Side-chain swaps in a nanobody against a BC1872 family protein

The target is a BC1872 family protein from an unclassified Paenibacillus, possibly a single domain of it. Its site combines a largely hydrophobic helical surface with neighboring strands and loops that carry charged groups.

Target sequence: MTREQIIDKWETLDPRARDAWVALAVFKWRIMGDQIFPPEGEQLRSSKVQYEDGRFSIILPNYTTDIAAAWTVVDESAKWGGMQIGCYGKPDARYYEVYTYTDTHPYSYPIDITKETAPEAIGLAAIIAKLSTAK

Starting nanobody: DVQLVESGGGLVQPGGSLRLSCAASGDIYLVILMGWYRQAPGKQRELVATIDIAGVIDYADSVKGRFTISRDNAKNTVYLQMNSLRPEDTAVYYCNAIDYRGDGTAIDYWGQGTLVTVSS

The two are predicted to dock like this:
Amino acid sequence: MTREQIIDKWETLDPRARDAWVALAVFKWRIMGDQIFPPEGEQLRSSKVQYEDGRFSIILPNYTTDIAAAWTVVDESAKWGGMQIGCYGKPDARYYEVYTYTDTHPYSYPIDITKETAPEAIGLAAIIAKLSTAK
Amino acid sequence: DVQLVESGGGLVQPGGSLRLSCAASGDIYLVILMGWYRQAPGKQRELVATIDIAGVIDYADSVKGRFTISRDNAKNTVYLQMNSLRPEDTAVYYCNAIDYRGDGTAIDYWGQGTLVTVSS
Repeated sequence: MTREQIIDKWETLDPRARDAWVALAVFKWRIMGDQIFPPEGEQLRSSKVQYEDGRFSIILPNYTTDIAAAWTVVDESAKWGGMQIGCYGKPDARYYEVYTYTDTHPYSYPIDITKETAPEAIGLAAIIAKLSTAK
Repeated sequence: DVQLVESGGGLVQPGGSLRLSCAASGDIYLVILMGWYRQAPGKQRELVATIDIAGVIDYADSVKGRFTISRDNAKNTVYLQMNSLRPEDTAVYYCNAIDYRGDGTAIDYWGQGTLVTVSS
């Protein structure tokens, strides 16, 4: 996908679909049947929900709406050069700029994403870094 | 409702090549996995290859080095390039797609199949 195609698709998704896309693209979650699972040992401790009948469900983190979950994306980005995050504007009209790179190009290809929340900017920038094809 | 449309099957000689394609259309949301399975007469359906939205690929051992899976995420289309075909590759090939609906729900879709016959 091109950067523009990723952005266009992102704009059609609700937050939970965006979170699933981050999990798959950035954290290499596994797909088994009709469910997605984290890599072994990584997400099990923070994502469990126990039902009354003693079963467990692994909850997809809110990567694109919760800053603590989004920060795990920032930490993971160290594998491809990290992220720069800026907070700008006024208290009632803030915006966030995330600057990162693709790791599929022999020379870094810069990515610059602006959103009204940091988790959204972080998530979209990371997906572009992992999935976009160089021009 | 989602439809998977397969194409590219046919009759080919041993050592030949075919390219399969499958496009997902209809009420699609986020297709997280696409792939190919095959079923020979009297046998169980077996995995051939899968590719996820991040580009992670899994091949059956029997096809590694001969088959190449690729995906166009923008078109929700998966391709299977089959080279060095053998008589044992004769089967009905089924396209598979997993559509993630948000809210933790994923839906598993299958094509109707396309016949690949490898014979002298």

All structures here are computed, and every verdict on binding is a prediction from those models, not a measurement. Residues are numbered sequentially along each chain, without an antibody numbering scheme. Each swap is made in the binder and compared with the parent sequence, the best design so far.

Q: Ala106 in CDR3 rests against target Asp34. Which way does Ala106Lys shift affinity?

A: Downward; predicted affinity drops. Lysine might seem a natural partner for aspartate, but no reliable pose emerges, so there is no evidence of a salt bridge.

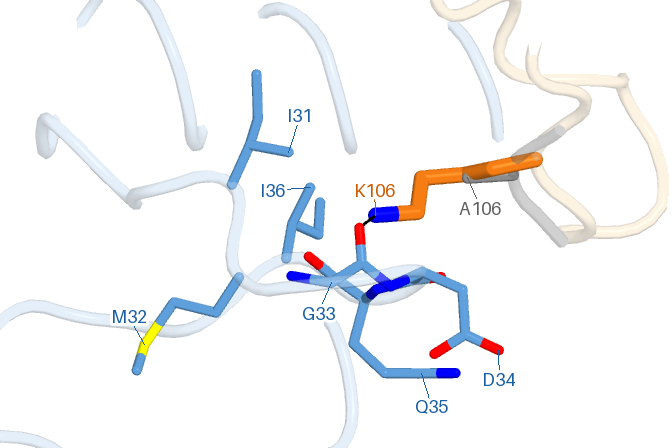
Ala106Lys near target Ile31 through Ile36, with the old side chain gray, the new one orange and the target's residues blue. Here and below, any dashes link polar atoms that lie close in one sampled model; some don't hold up in repeat predictions, and the text doesn't count them.

Q: Tyr100 in CDR3 lies on target Ala17 and Ala20. Could Tyr100Trp give a tighter hold?

A: No, a looser hold is predicted. The model cannot place this variant with confidence. The larger indole may fit poorly against these small helical residues.

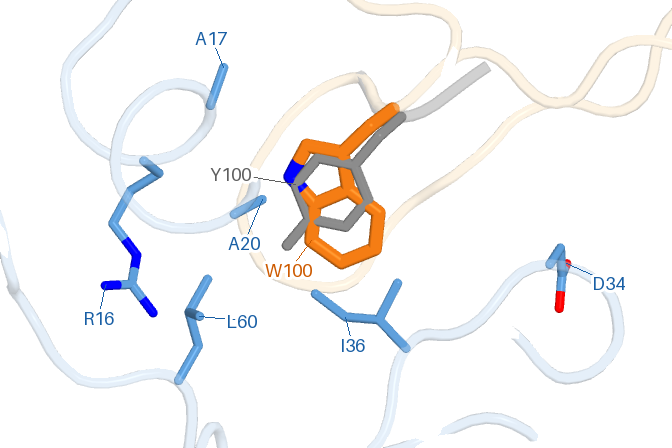
Tyr100Trp with target Arg16, Ala17, Ala20, Asp34, Ile36 and Leu60.

Q: Asp52 in CDR2 grazes target Trp29 and Ile31, while Tyr100 covers the same alanines. How would Asp52Trp/Tyr100Leu fare?

A: Far worse than the parent sequence, by prediction, and with no dependable pose. Added bulk at 52 or loss of the ring at 100 could be responsible.

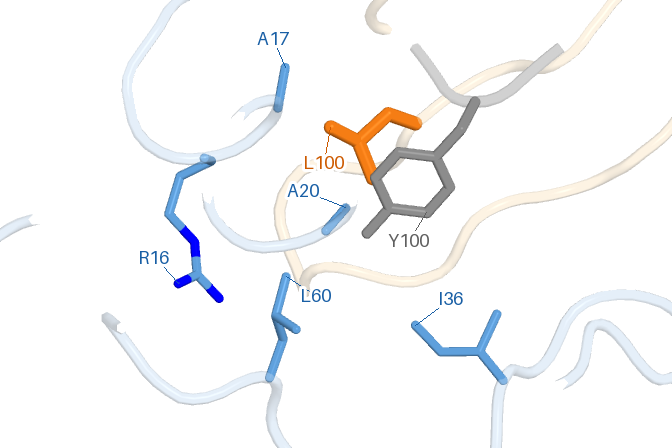
Tyr100Leu with target Arg16, Ala17, Ala20, Ile36 and Leu60.

Q: In CDR3, Ile98 brushes target Ile31 and Gly33, and Thr105 has no lasting contact. What does Ile98Lys/Thr105Leu do to the interaction?

A: It tightens the modelled interaction, and both swaps are kept. Lys98 packs against target Ile31 and hydrogen-bonds to the Gly33 backbone, while Leu105 lightly meets target Asp34, Gln35 and Arg55. Lysine's greasy stem and polar tip plausibly suit this spot, though neither swap is tested alone.

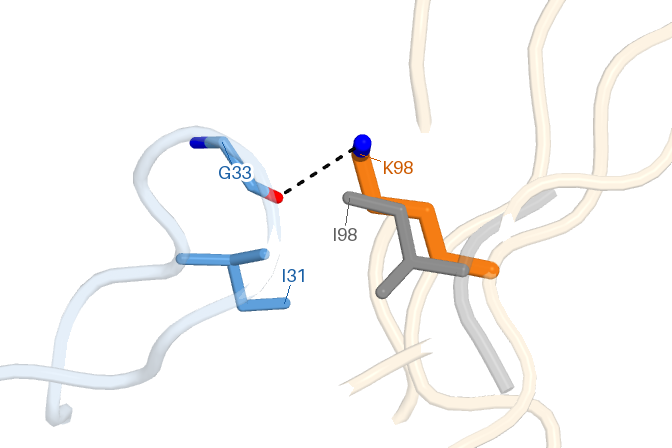
Ile98Lys with target Ile31 and Gly33.

Q: Ile28 in CDR1 makes no consistent contact with the target. Does Ile28Thr lose affinity?

A: No, it gains predicted affinity and becomes the parent sequence. Thr28 only skims target Lys9, which hardly explains the gain. A small polar group may simply suit this exposed edge.

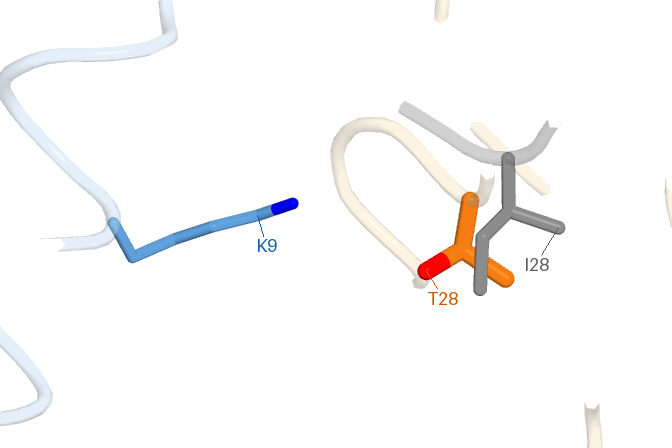
Ile28Thr with target Lys9.

Q: Tyr100 still sits on target Ala17 and Ala20. Would Tyr100Asp bind more weakly or more strongly?

A: Much more weakly, the model predicts. Asp100 retains just a glancing contact with target Ala20. Together with the tryptophan and leucine variants, this suggests that tyrosine's particular size and shape matter here.

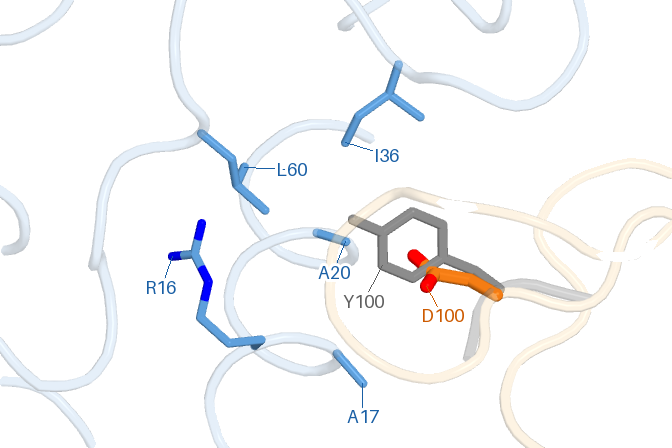
Tyr100Asp with target Arg16, Ala17, Ala20, Ile36 and Leu60.

Q: Ile53 in CDR2 packs against target Trp21 and Leu24, and Leu105 grazes target Asp34 and Gln35. In which direction does Ile53Arg/Leu105Asn move affinity?

A: Sharply downward in the prediction, with no trustworthy pose. Arginine would bring charge onto a hydrophobic patch, a plausible cause, but the loss of Leu105 may also count.

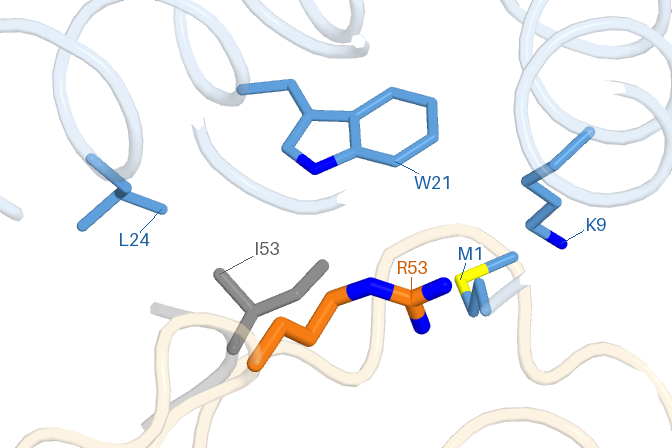
Ile53Arg, with the variant laid onto the earlier design's pose, near target Met1, Lys9, Trp21 and Leu24.

Q: Thr28 lies in faint contact with target Lys9. Could Thr28Glu strengthen the grip?

A: No, the computed grip is far looser. Glu28 forms a main-chain hydrogen bond with target Thr12 but no salt bridge to Lys9. Binder Leu105 gains packing on target Asp34 and Tyr51, yet binder Tyr29 loses its contacts with target Leu13, Ala17 and the Asp14 backbone. Displacing CDR1 probably costs more than the new contacts return.

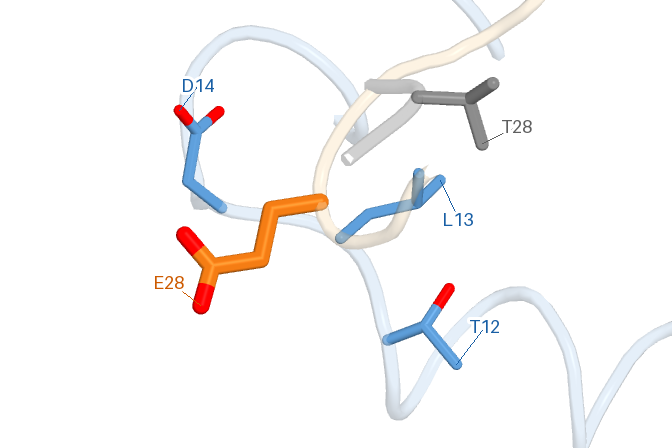
Thr28Glu, with the old binder laid onto the new pose, near target Thr12, Leu13 and Asp14.

Q: Leu33 in CDR1 leans on target Ile31. How would a binder carrying Leu33Phe compare with the parent sequence?

A: It is expected to do far worse, and its placement is uncertain. A rigid ring may not fit where leucine meets the branched isoleucine.

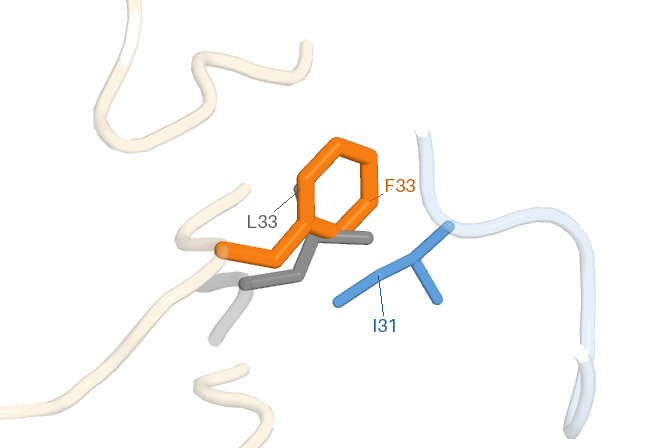
Leu33Phe with target Ile31.

Q: Tyr29 in CDR1 packs against target Leu13 and Ala17, and hydrogen-bonds with target Lys9 and the Asp14 backbone. What does Tyr29Ser do to the interaction?

A: The predicted interaction tightens, and the swap is carried forward. The pose shifts, with Ser29 resting on target Leu13 and Asp14 and bonding to Asp14 backbone to backbone. Binder Leu30 trades target Leu13 and Trp21 for Asp14, while binder Ile32 trades target Leu24 for Ala17 and Ala20. Removing the ring apparently lets the loop settle into a better fit.

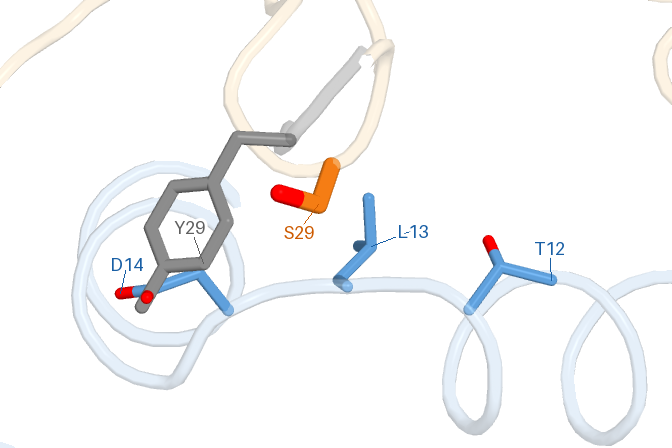
Tyr29Ser, with the old binder laid onto the new pose, near target Thr12, Leu13 and Asp14.

Q: Leu33 contacts target Ile31, and Ala54 in CDR2 sits against target Leu24 and Ala25. Does Leu33Met/Ala54Tyr lose affinity?

A: Yes, a great deal is lost in the prediction, and no convincing pose remains. Tyrosine could crowd the helix, or methionine could fit less well than leucine; this pair cannot tell us which.

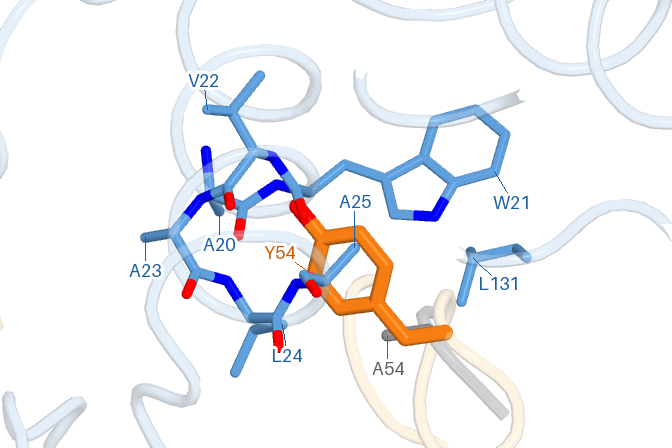
Ala54Tyr, with the variant laid onto the earlier design's pose, near target Ala20 through Ala25 and Leu131.

Q: Ile53 packs against target Leu13 and Trp21, and its backbone hydrogen-bonds to Trp21. Val56, also in CDR2, meets target Arg30. Would Ile53Glu/Val56Phe bind more weakly or more strongly?

A: Far more weakly, most likely, with the model settling on no clear pose. As with arginine, a charge at 53 would face hydrophobic neighbors, although a second swap again clouds the cause.

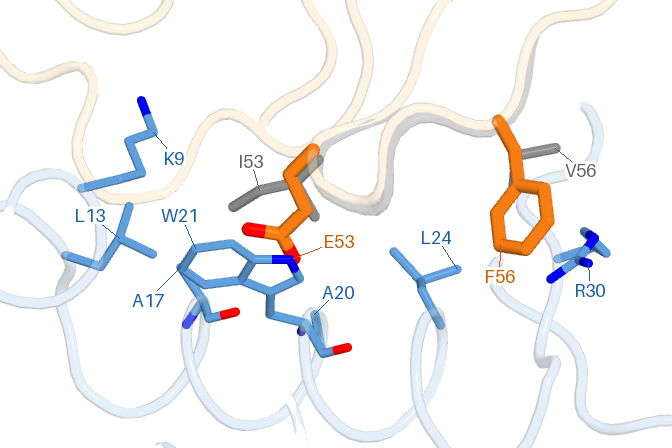
Ile53Glu/Val56Phe, with the variant laid onto the earlier design's pose, near target Leu13, Trp21, Leu24 and Arg30.

Q: Ala54 fits against target Leu24 and Ala25. Which way does Ala54Tyr alone shift affinity?

A: Steeply downward, as computed. Tyr54 keeps only target Leu24. Binder Tyr100 picks up target Gly33 and Gln35, but binder Ser29, Ile32 and Ile53 lose contacts with target Asp14, Ala17 and Trp21, respectively. The ring seems to pry the binder off the helix. It could account for the earlier paired loss, leaving Leu33Met unresolved.

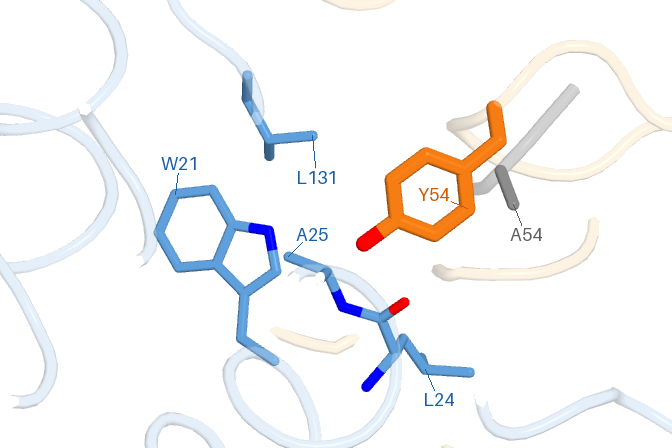
Ala54Tyr, with the old binder laid onto the new pose, near target Trp21, Leu24, Ala25 and Leu131.

Q: In CDR3, Gly104 brushes target Tyr51 and Ser57, while Ala106 packs against target Asp34 and shares a backbone hydrogen bond with it. Could Gly104Ser/Ala106Gln give a tighter hold?

A: Yes, a tighter hold is predicted, and both swaps stay. Ser104 lightly touches target Asp34, Gln35 and Tyr51, and Gln106 packs against Asp34 without the backbone bond. Binder Lys98 gains a salt bridge to Asp34, binder Tyr100 reaches target Arg16, and binder Leu105 moves from target Tyr51 to Ile31. The benefit probably comes from reseating the loop, and neither swap can claim it alone.

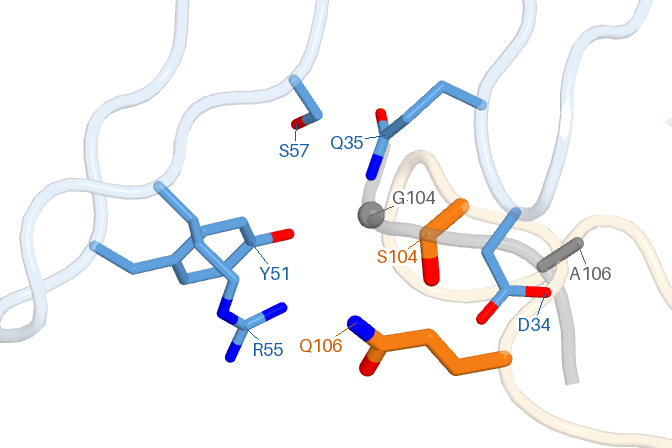
Gly104Ser/Ala106Gln with target Asp34, Gln35, Tyr51, Arg55 and Ser57.

Q: Val56 rests on target Arg30. Asp103 in CDR3 forms a salt bridge with target Arg16, and its backbone hydrogen-bonds to target Ser57. How would Val56Tyr/Asp103Phe fare?

A: About on par in the model, so the parent sequence stands. Tyr56 stays on Arg30. Phe103 gives up the salt bridge, keeps the backbone bond and packs against target Val49 and Ile59, perhaps an even exchange.

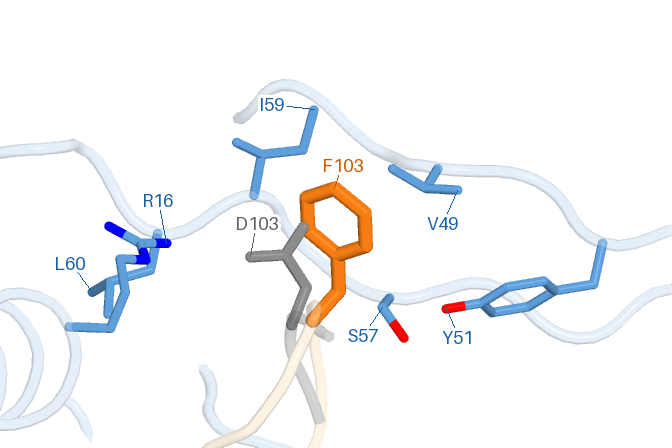
Asp103Phe with target Arg16, Val49, Tyr51, Ser57, Ile59 and Leu60.

Q: With Val56 against target Arg30, what does Val56Tyr do by itself?

A: Nothing notable; the predicted interaction holds, and the swap is not adopted. Tyrosine makes the same contact as valine. This implies that Asp103Phe is also roughly neutral. Since a ring is tolerated at 56, Ile53Glu looks the likelier cause of the loss seen alongside Val56Phe.

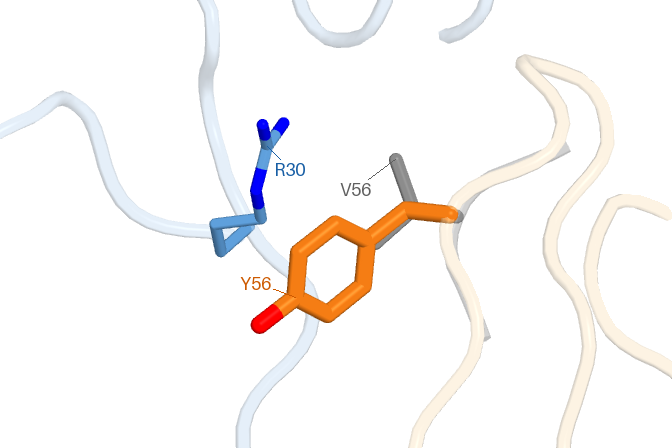
Val56Tyr with target Arg30.

The best design carries Ile28Thr/Tyr29Ser/Ile98Lys/Gly104Ser/Thr105Leu/Ala106Gln. It is predicted to bind far better than the starting nanobody, with a confidently modelled interface.

Final sequence: DVQLVESGGGLVQPGGSLRLSCAASGDTSLVILMGWYRQAPGKQRELVATIDIAGVIDYADSVKGRFTISRDNAKNTVYLQMNSLRPEDTAVYYCNAKDYRGDSLQIDYWGQGTLVTVSS

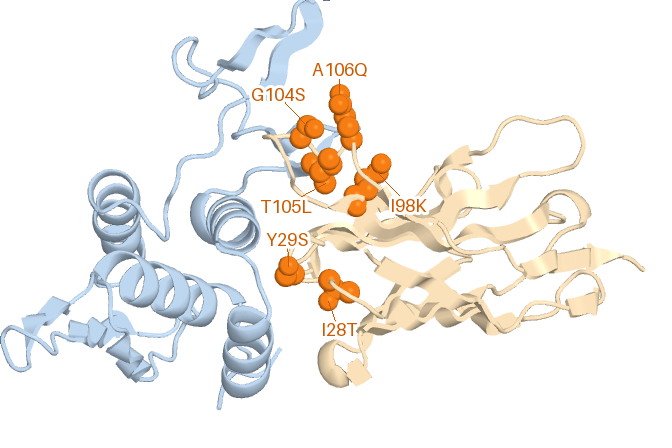
The whole final complex, with the target pale blue, the binder pale orange and side chains that differ from the start shown as orange spheres.

Along the target's helical surface, the predictions favor compact side chains. Binder Ile53 covers target Leu13 and Trp21, Ala54 fits against target Leu24 and Ala25, and Ile32 and Leu33 meet target Ile31. Small polar residues suit binder positions 28 and 29, where Ser29 bonds to the target's Asp14 backbone.

In CDR3, they favor Tyr100, which ends up against target Arg16, Ile36 and Leu60, and a cluster around target Asp34: Lys98 for the salt bridge, Leu105 for packing and a backbone bond, and neutral, polar Ser104 and Gln106. Those last four arrive in pairs, so their separate contributions are unknown. Binder positions 56 and 103 appear to accept aromatic rings without benefit.

The predictions argue against phenylalanine at binder position 33, tyrosine at 54, glutamate at 28, lysine at 106, any tested replacement of Tyr100 and, less certainly, charge at 53. A nearby opposite charge or a larger hydrophobic group is not enough to improve predicted binding; the fit of the whole loop seems to matter more.